The target was shikimate kinase from Eubacteriales.

Target sequence: MDNIVLCGFMGSGKTVVGKELAKILGVKFVDTDELIEKEQGVAIKAIFAIHGEDYFRDLEYEVCKKIPEMKGVVVSTGGGAMTFERNVEAVKQGSKIVFLDASFDVICERIGDNTTRPLFQDREKAKKLYDERKEKYLSAADFVINGDMGARKTAMQIADIFR

Starting minibinder sequence: MLSEKLKELAEKFVEDDDYIEEFAEEFLKEDIKDEKTIKSAARVAFELVFESKNESAWDFLDGMAKKYGVEIVLKGYFDYG

Computed backbone of the complex, before any changes:
Amino acid sequence: MDNIVLCGFMGSGKTVVGKELAKILGVKFVDTDELIEKEQGVAIKAIFAIHGEDYFRDLEYEVCKKIPEMKGVVVSTGGGAMTFERNVEAVKQGSKIVFLDASFDVICERIGDNTTRPLFQDREKAKKLYDERKEKYLSAADFVINGDMGARKTAMQIADIFR
Amino acid sequence: MLSEKLKELAEKFVEDDDYIEEFAEEFLKEDIKDEKTIKSAARVAFELVFESKNESAWDFLDGMAKKYGVEIVLKGYFDYG
Repeated sequence: MDNIVLCGFMGSGKTVVGKELAKILGVKFVDTDELIEKEQGVAIKAIFAIHGEDYFRDLEYEVCKKIPEMKGVVVSTGGGAMTFERNVEAVKQGSKIVFLDASFDVICERIGDNTTRPLFQDREKAKKLYDERKEKYLSAADFVINGDMGARKTAMQIADIFR
Repeated sequence: MLSEKLKELAEKFVEDDDYIEEFAEEFLKEDIKDEKTIKSAARVAFELVFESKNESAWDFLDGMAKKYGVEIVLKGYFDYG
């Protein structure tokens, strides 16, 4: 069985869906952000806050290169991971990439807090960024799955593809 | 890149979310020129929002949006996760 690599925006449910999918298929679940944290001994937010984006993305690439060695696991990737061509190329050997396509409105709803109102009230700018990044996920993905559903239903649909 | 003071505050708030207000205050005082630094700070603030609905992290996001623009802060969400 190929590895099943889940990708999508923050709020798309990658980790929850991935854990359910791994349970359904009887395989191991791996989270790339957790692997980075374990290898570095610090939280992802510490890496971003102290060292910045480029440093984090290099660590992420090193983890992506290890995915083909894992053979037959479900992998949840961090947000943005599969928008970088080098990461996509690293995982595609022995993997299928599944994009959890959560709609813009669902993403905004899942992020919801009364203090985010000014930042997300410019819906046109937010929607434009969403659409531009979604194109990168679509380009990388082998399969696109509706991310607006509950985690178990989503996981069952993905399992049907790989059975 | 973060100043030395911001790096020190960053280390404190990643261990204790209560320091996010102090980090945000100092961050917004400085005139950050590097777009990737602003994006990274926004990404961290968005993570705190998702983990704990941290109201100070939302205030930080709003402050960065007012000072540096909505688009660069939103990139901290949509470029990362």

Every structure and effect reported here came from computational prediction, not from measurement.

In the first trial, the K7L/K39R/K75E variant was predicted to recognize the target better than the starting design. On binder helix 1, L7 packed against target I50, where lysine had made no steady contact, plausibly extending a hydrophobic patch. R39 on helix 3 preserved the salt bridge to target E53, while E75 on helix 5 largely withdrew from target L129. All three mutations were carried forward in the running best.

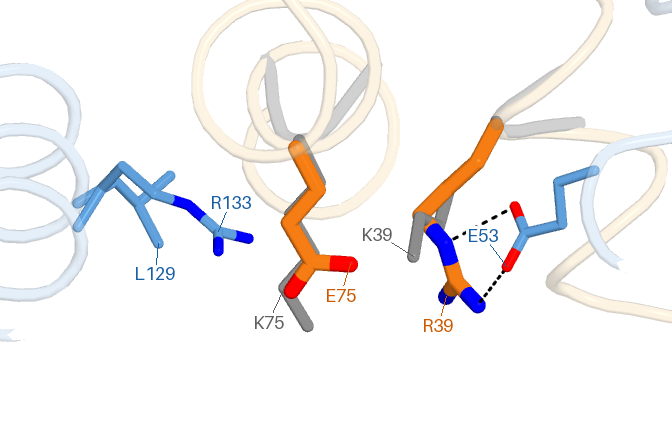
K75E and K39R near target E53, L129 and R133, with old side chains in gray, new ones in orange and target residues in blue. Here and below, any dashes link polar atoms that lie close in one sampled model; the text counts only contacts that most of the models share.

Trial 2, I32P/E47A/G81S, was a predicted improvement on the running best. The C-terminal S81 rested against target M10, which glycine had only grazed. A47 on helix 3 still touched target K45, and loop position 32 had no steady contact before or after. The new terminal packing may have helped, although its effect was not isolated. These mutations also joined the running best.

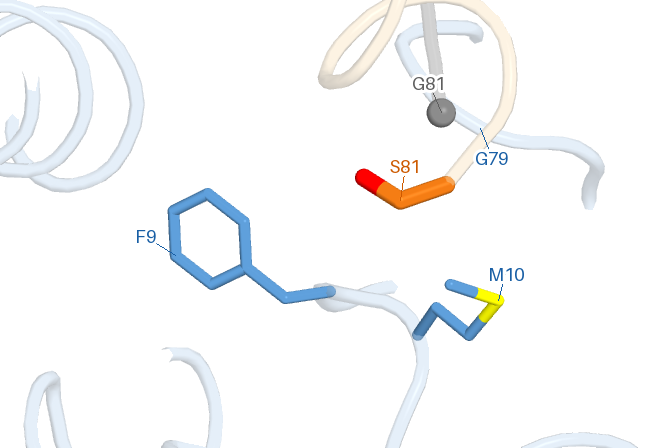
G81S beside target F9, M10 and G79.

With L7K/E75K/S81G in trial 3, the binder was predicted to rank far below the running best. Each mutation restored a starting residue. K7 nearly lost touch with target I50, K75 returned to target L129, and G81 formed a backbone hydrogen bond with target M10. The result supported L7, E75 and S81 as a group, and they were retained.

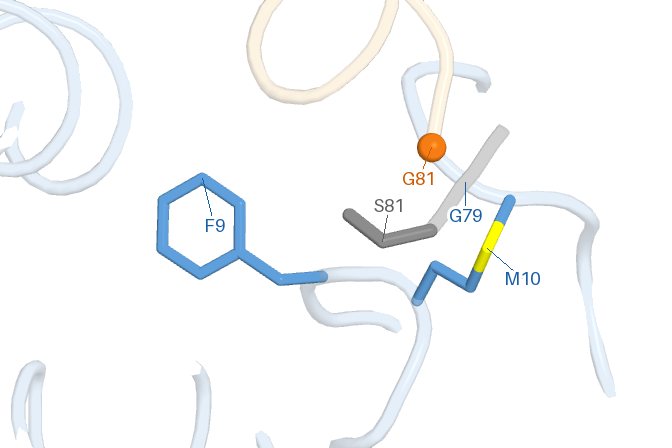
S81G beside target F9, M10 and G79.

In trial 4, modelled recognition by the D17E/E75K/S81H variant was poorer than by the running best. E17 on helix 2 gained a salt bridge to target K45, K75 packed against target L129, and H81 hydrogen-bonded to target D33 and G79. However, binder L7 and V44 lost their packing on target I50 and K45, respectively, which may have outweighed the new polar contacts.

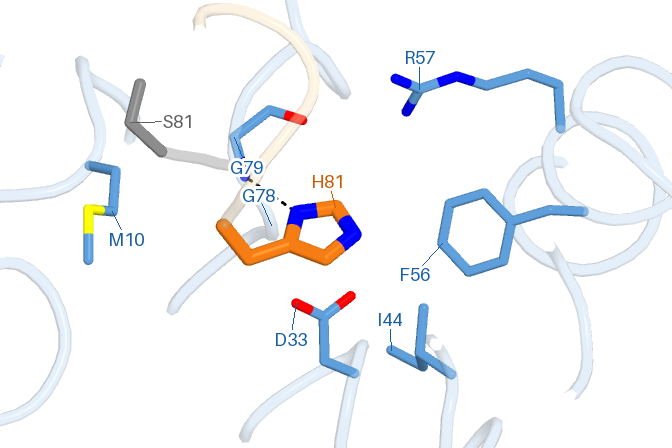
S81H among target M10, D33, I44, F56 and G79.

Trial 5, D62Q/F78E/S81M, was a large predicted regression. The binder could not be placed reliably, so its new contacts were unknown. Previously, D62 on helix 4 had paired with target R117, S81 had touched target M10, and F78 on helix 5 had nestled among target F9, L129, Y130 and R133. A carboxylate would probably suit that largely hydrophobic site poorly.

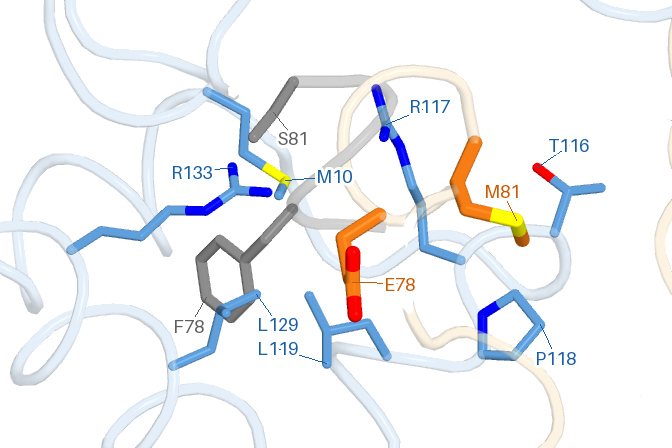
F78E and S81M, with target residues including M10, L129 and R133.

With S40F/R43W/L74M in trial 6, the design was expected to bind far less well than the running best. On helix 3, F40 traded a hydrogen bond to the target E53 backbone for packing on target F48 and A49, while W43 spread across target I44, K45 and F48. Binder A10 and F13 lost contact with target A49, suggesting that the added bulk displaced helix 1. On helix 5, M74 lacked leucine's contacts with target F120 and L129.

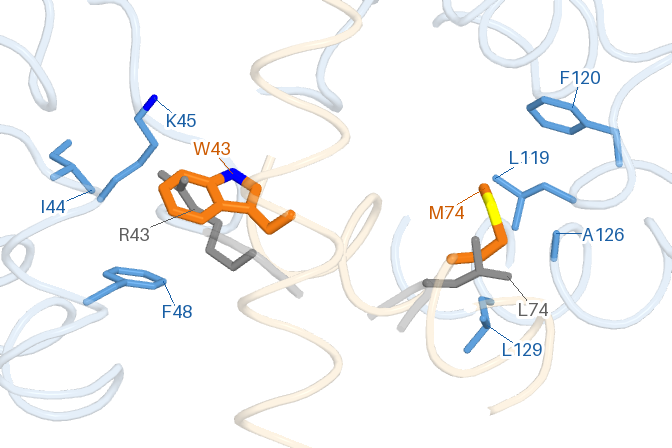
L74M and R43W, with target I44, K45, F48, L119, F120, A126 and L129.

In trial 7, predicted recognition by the K36H/F78Q/D79Q variant was much poorer than by the running best. Hydrogen bonds replaced the salt bridges from K36 on helix 3 to target D54 and from D79 on helix 5 to target R57 and R133. Q78 kept a backbone hydrogen bond to target R133 but no longer packed against target F9, L129 or Y130. Together, these polar side chains appeared to be weak substitutes for charge pairing and an aromatic ring.

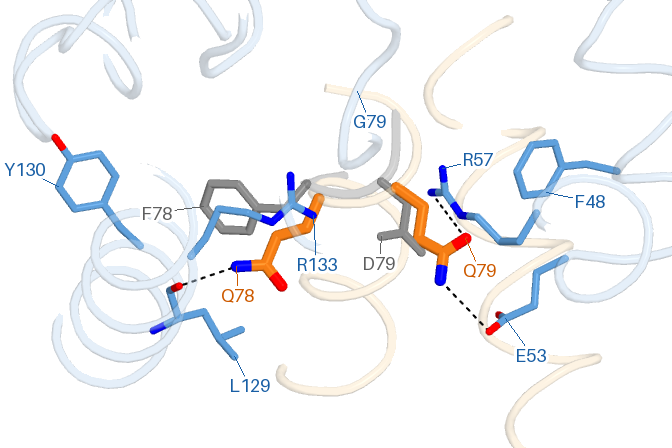
F78Q and D79Q near target E53, R57, L129, Y130 and R133.

Trial 8, E21K/T37V/R39K, marked a steep computed decline from the running best. Neither position 21 on helix 2 nor position 37 on helix 3 steadily touched the target, before or after. K39 lost the salt bridge to target E53, although lysine had formed it in the starting design. The contacts therefore explained the decline only in part.

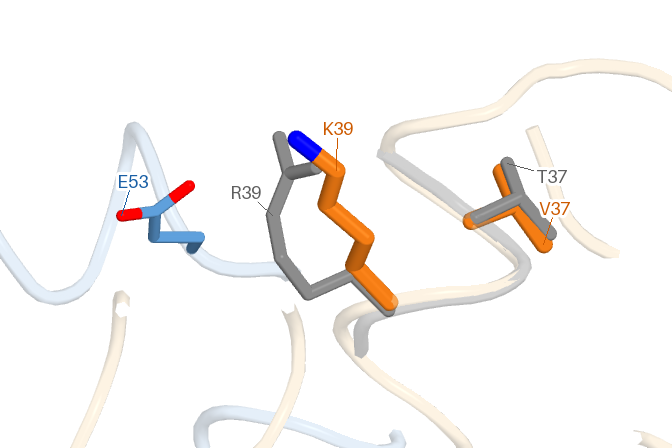
R39K and T37V, shown with target E53.

With P32I/V70E/Y77F in trial 9, the binder ranked below the running best in the prediction. I32 made no steady contact, and F77 on helix 5 kept target M10 and I111 while adding I107. On the same helix, E70 still touched target L119 but brought a negative charge close to target D122, making repulsion a plausible cause.

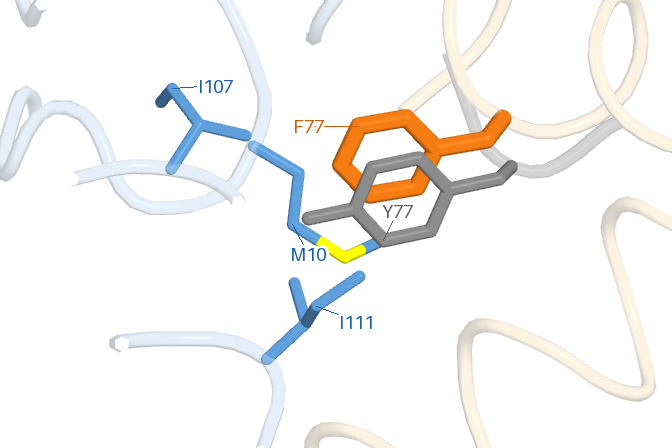
Y77F against target M10, I107 and I111.

In trial 10, the S40T/L48V/F50N variant showed far poorer modelled recognition than the running best. All three mutations lay on helix 3. T40 packed against target F48 but lost the hydrogen bond to the target E53 backbone. The shorter V48 scarcely reached target K45, and the polar N50 only brushed target M10, suggesting a looser fit along this helix.

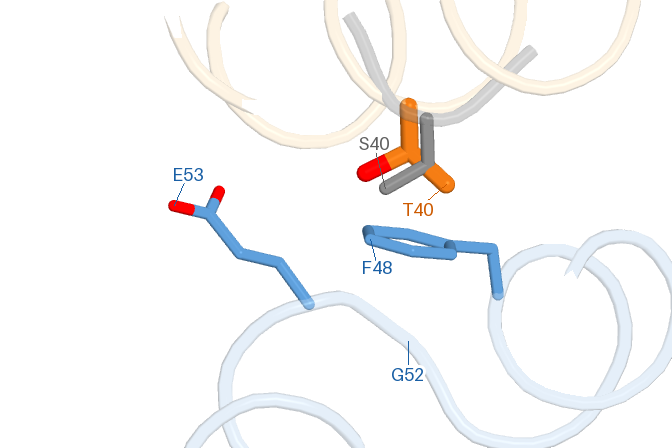
S40T beside target F48, G52 and E53.

Trial 11, V14M/K36R/S81Y, was a predicted regression from the running best. M14 on helix 1 reached target K45 as well as A46, R36 preserved the salt bridge to target D54, and Y81 added a backbone hydrogen bond with target M10. These contacts offered no clear explanation. Elsewhere, binder V44 lost its packing on target K45, and binder F78 its hydrogen bond to target R133.

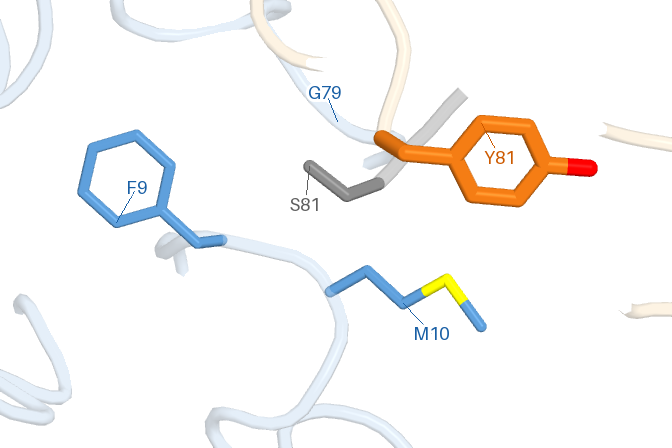
S81Y near target F9, M10 and G79.

With L2V/E11L/K36V in trial 12, expected binding fell far below that of the running best. V2 near the N-terminus gave up a marginal contact with target A49, and L11 on helix 1 touched target I50 as glutamate had. V36 remained against target D54 but could not form a salt bridge and no longer reached target E53. Removing a positive charge from this acidic patch probably contributed.

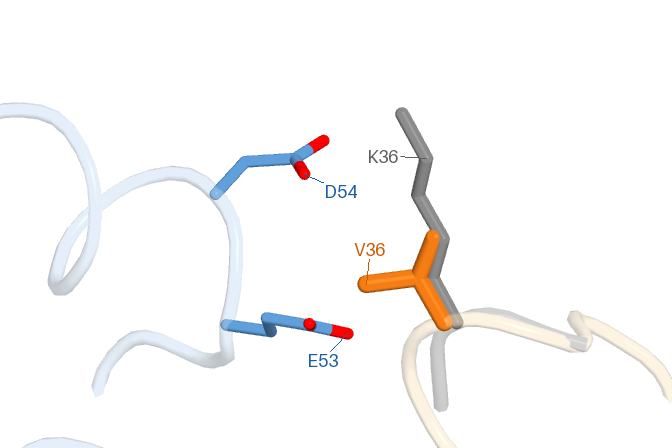
K36V beside target E53 and D54.

In trial 13, computed recognition by the R39Y/W58D/S81Y variant was poorer than by the running best. Y39 exchanged the salt bridge to target E53 for packing on target F48 and E53 and a hydrogen bond to target R57. On helix 4, D58 touched only target T116, whereas tryptophan had covered target N114, R117 and F120. Y81 made only glancing contacts. The lost charge pair and aromatic cover may both have mattered.

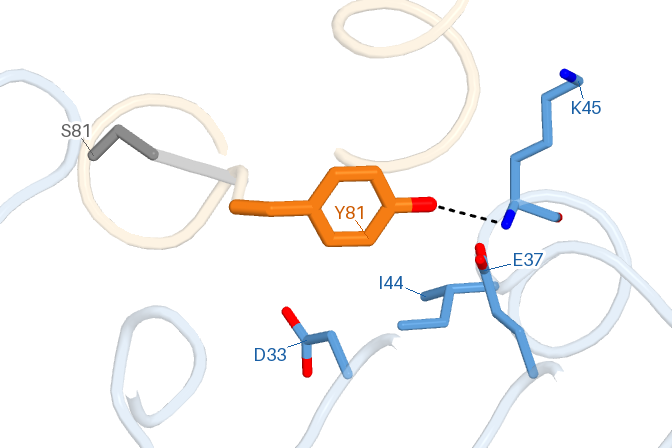
S81Y with target D33, E37, I44 and K45, the old binder superimposed on the new pose.

Trial 14, S40H/W58Y/Y80V, was a large predicted setback. H40 kept the hydrogen bond to the target E53 backbone, yet binder A10 and F13 again lost target A49, suggesting that small size mattered at position 40. Y58 hydrogen-bonded to the target I111 backbone but left target N114 and F120. On helix 5, V80 contacted target F48, E53 and R57 instead of M10.

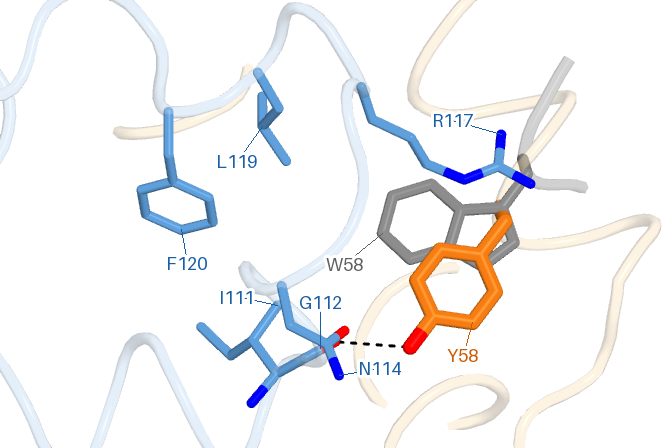
W58Y among target I111, N114, R117 and F120.

With K36N/Y80V/S81H in trial 15, the binder was predicted to rank far below the running best. N36 lost the salt bridge to target D54, and neither V80 nor H81 retained packing on target M10. Binder R39 also parted from target E53, so weakening at both the acidic patch and the binder's C-terminus was a likely explanation.

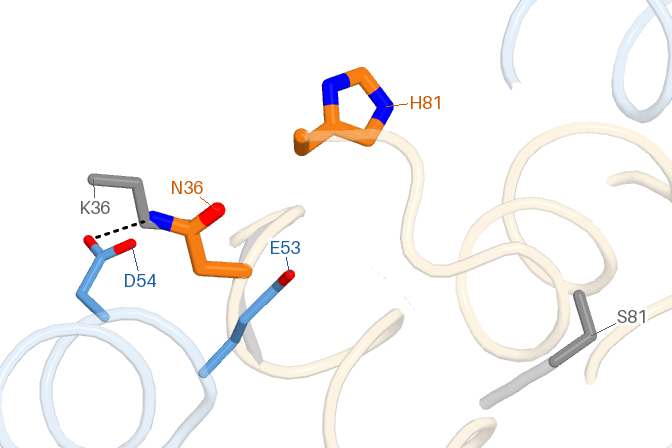
S81H and K36N with target E53 and D54, the old binder superimposed on the new pose.

The best design overall came from trial 2 and carried K7L/I32P/K39R/E47A/K75E/G81S. It was predicted to bind far better than the starting design, with a confidently modelled interface.

Final sequence: MLSEKLLELAEKFVEDDDYIEEFAEEFLKEDPKDEKTIRSAARVAFALVFESKNESAWDFLDGMAKKYGVEIVLEGYFDYS

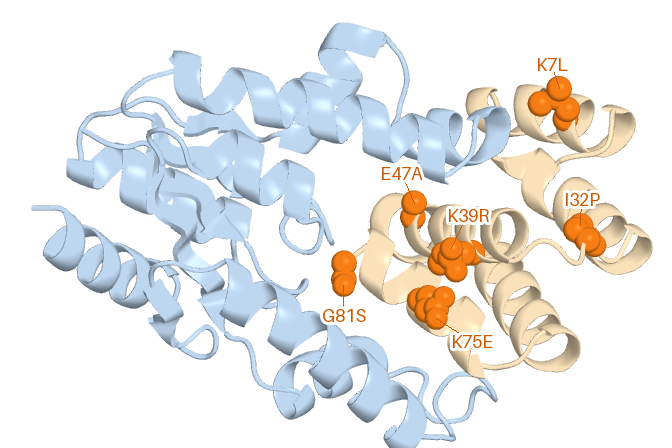
The final complex, with the target in pale blue, the binder in pale orange and side chains that differ from the start as orange spheres.

The predictions favored hydrophobic packing flanked by matched charges, although mutations were always tested in groups and individual preferences remained inferences. Nonpolar binder residues L7, A10, F13, V14, V44 and L48 covered the target's K45–I50 stretch. Binder F46, V70, V73, L74 and the aromatic F78 covered the surface around target L119 and L129, while W58 lay against target R117 and F120. Aromatic F50, Y77 and Y80, together with the small S81, surrounded target M10. The favored binder charges were positive at K36 and R39, facing target D54 and E53, and negative at E55, D62 and D79, facing target arginines. Serine suited binder position 40, offering a hydrogen bond with little bulk. The predictions argued against enlarging that serine, neutralizing position 36, placing an acid at position 70, or replacing the aromatic rings at positions 50, 58 and 78 with smaller polar side chains.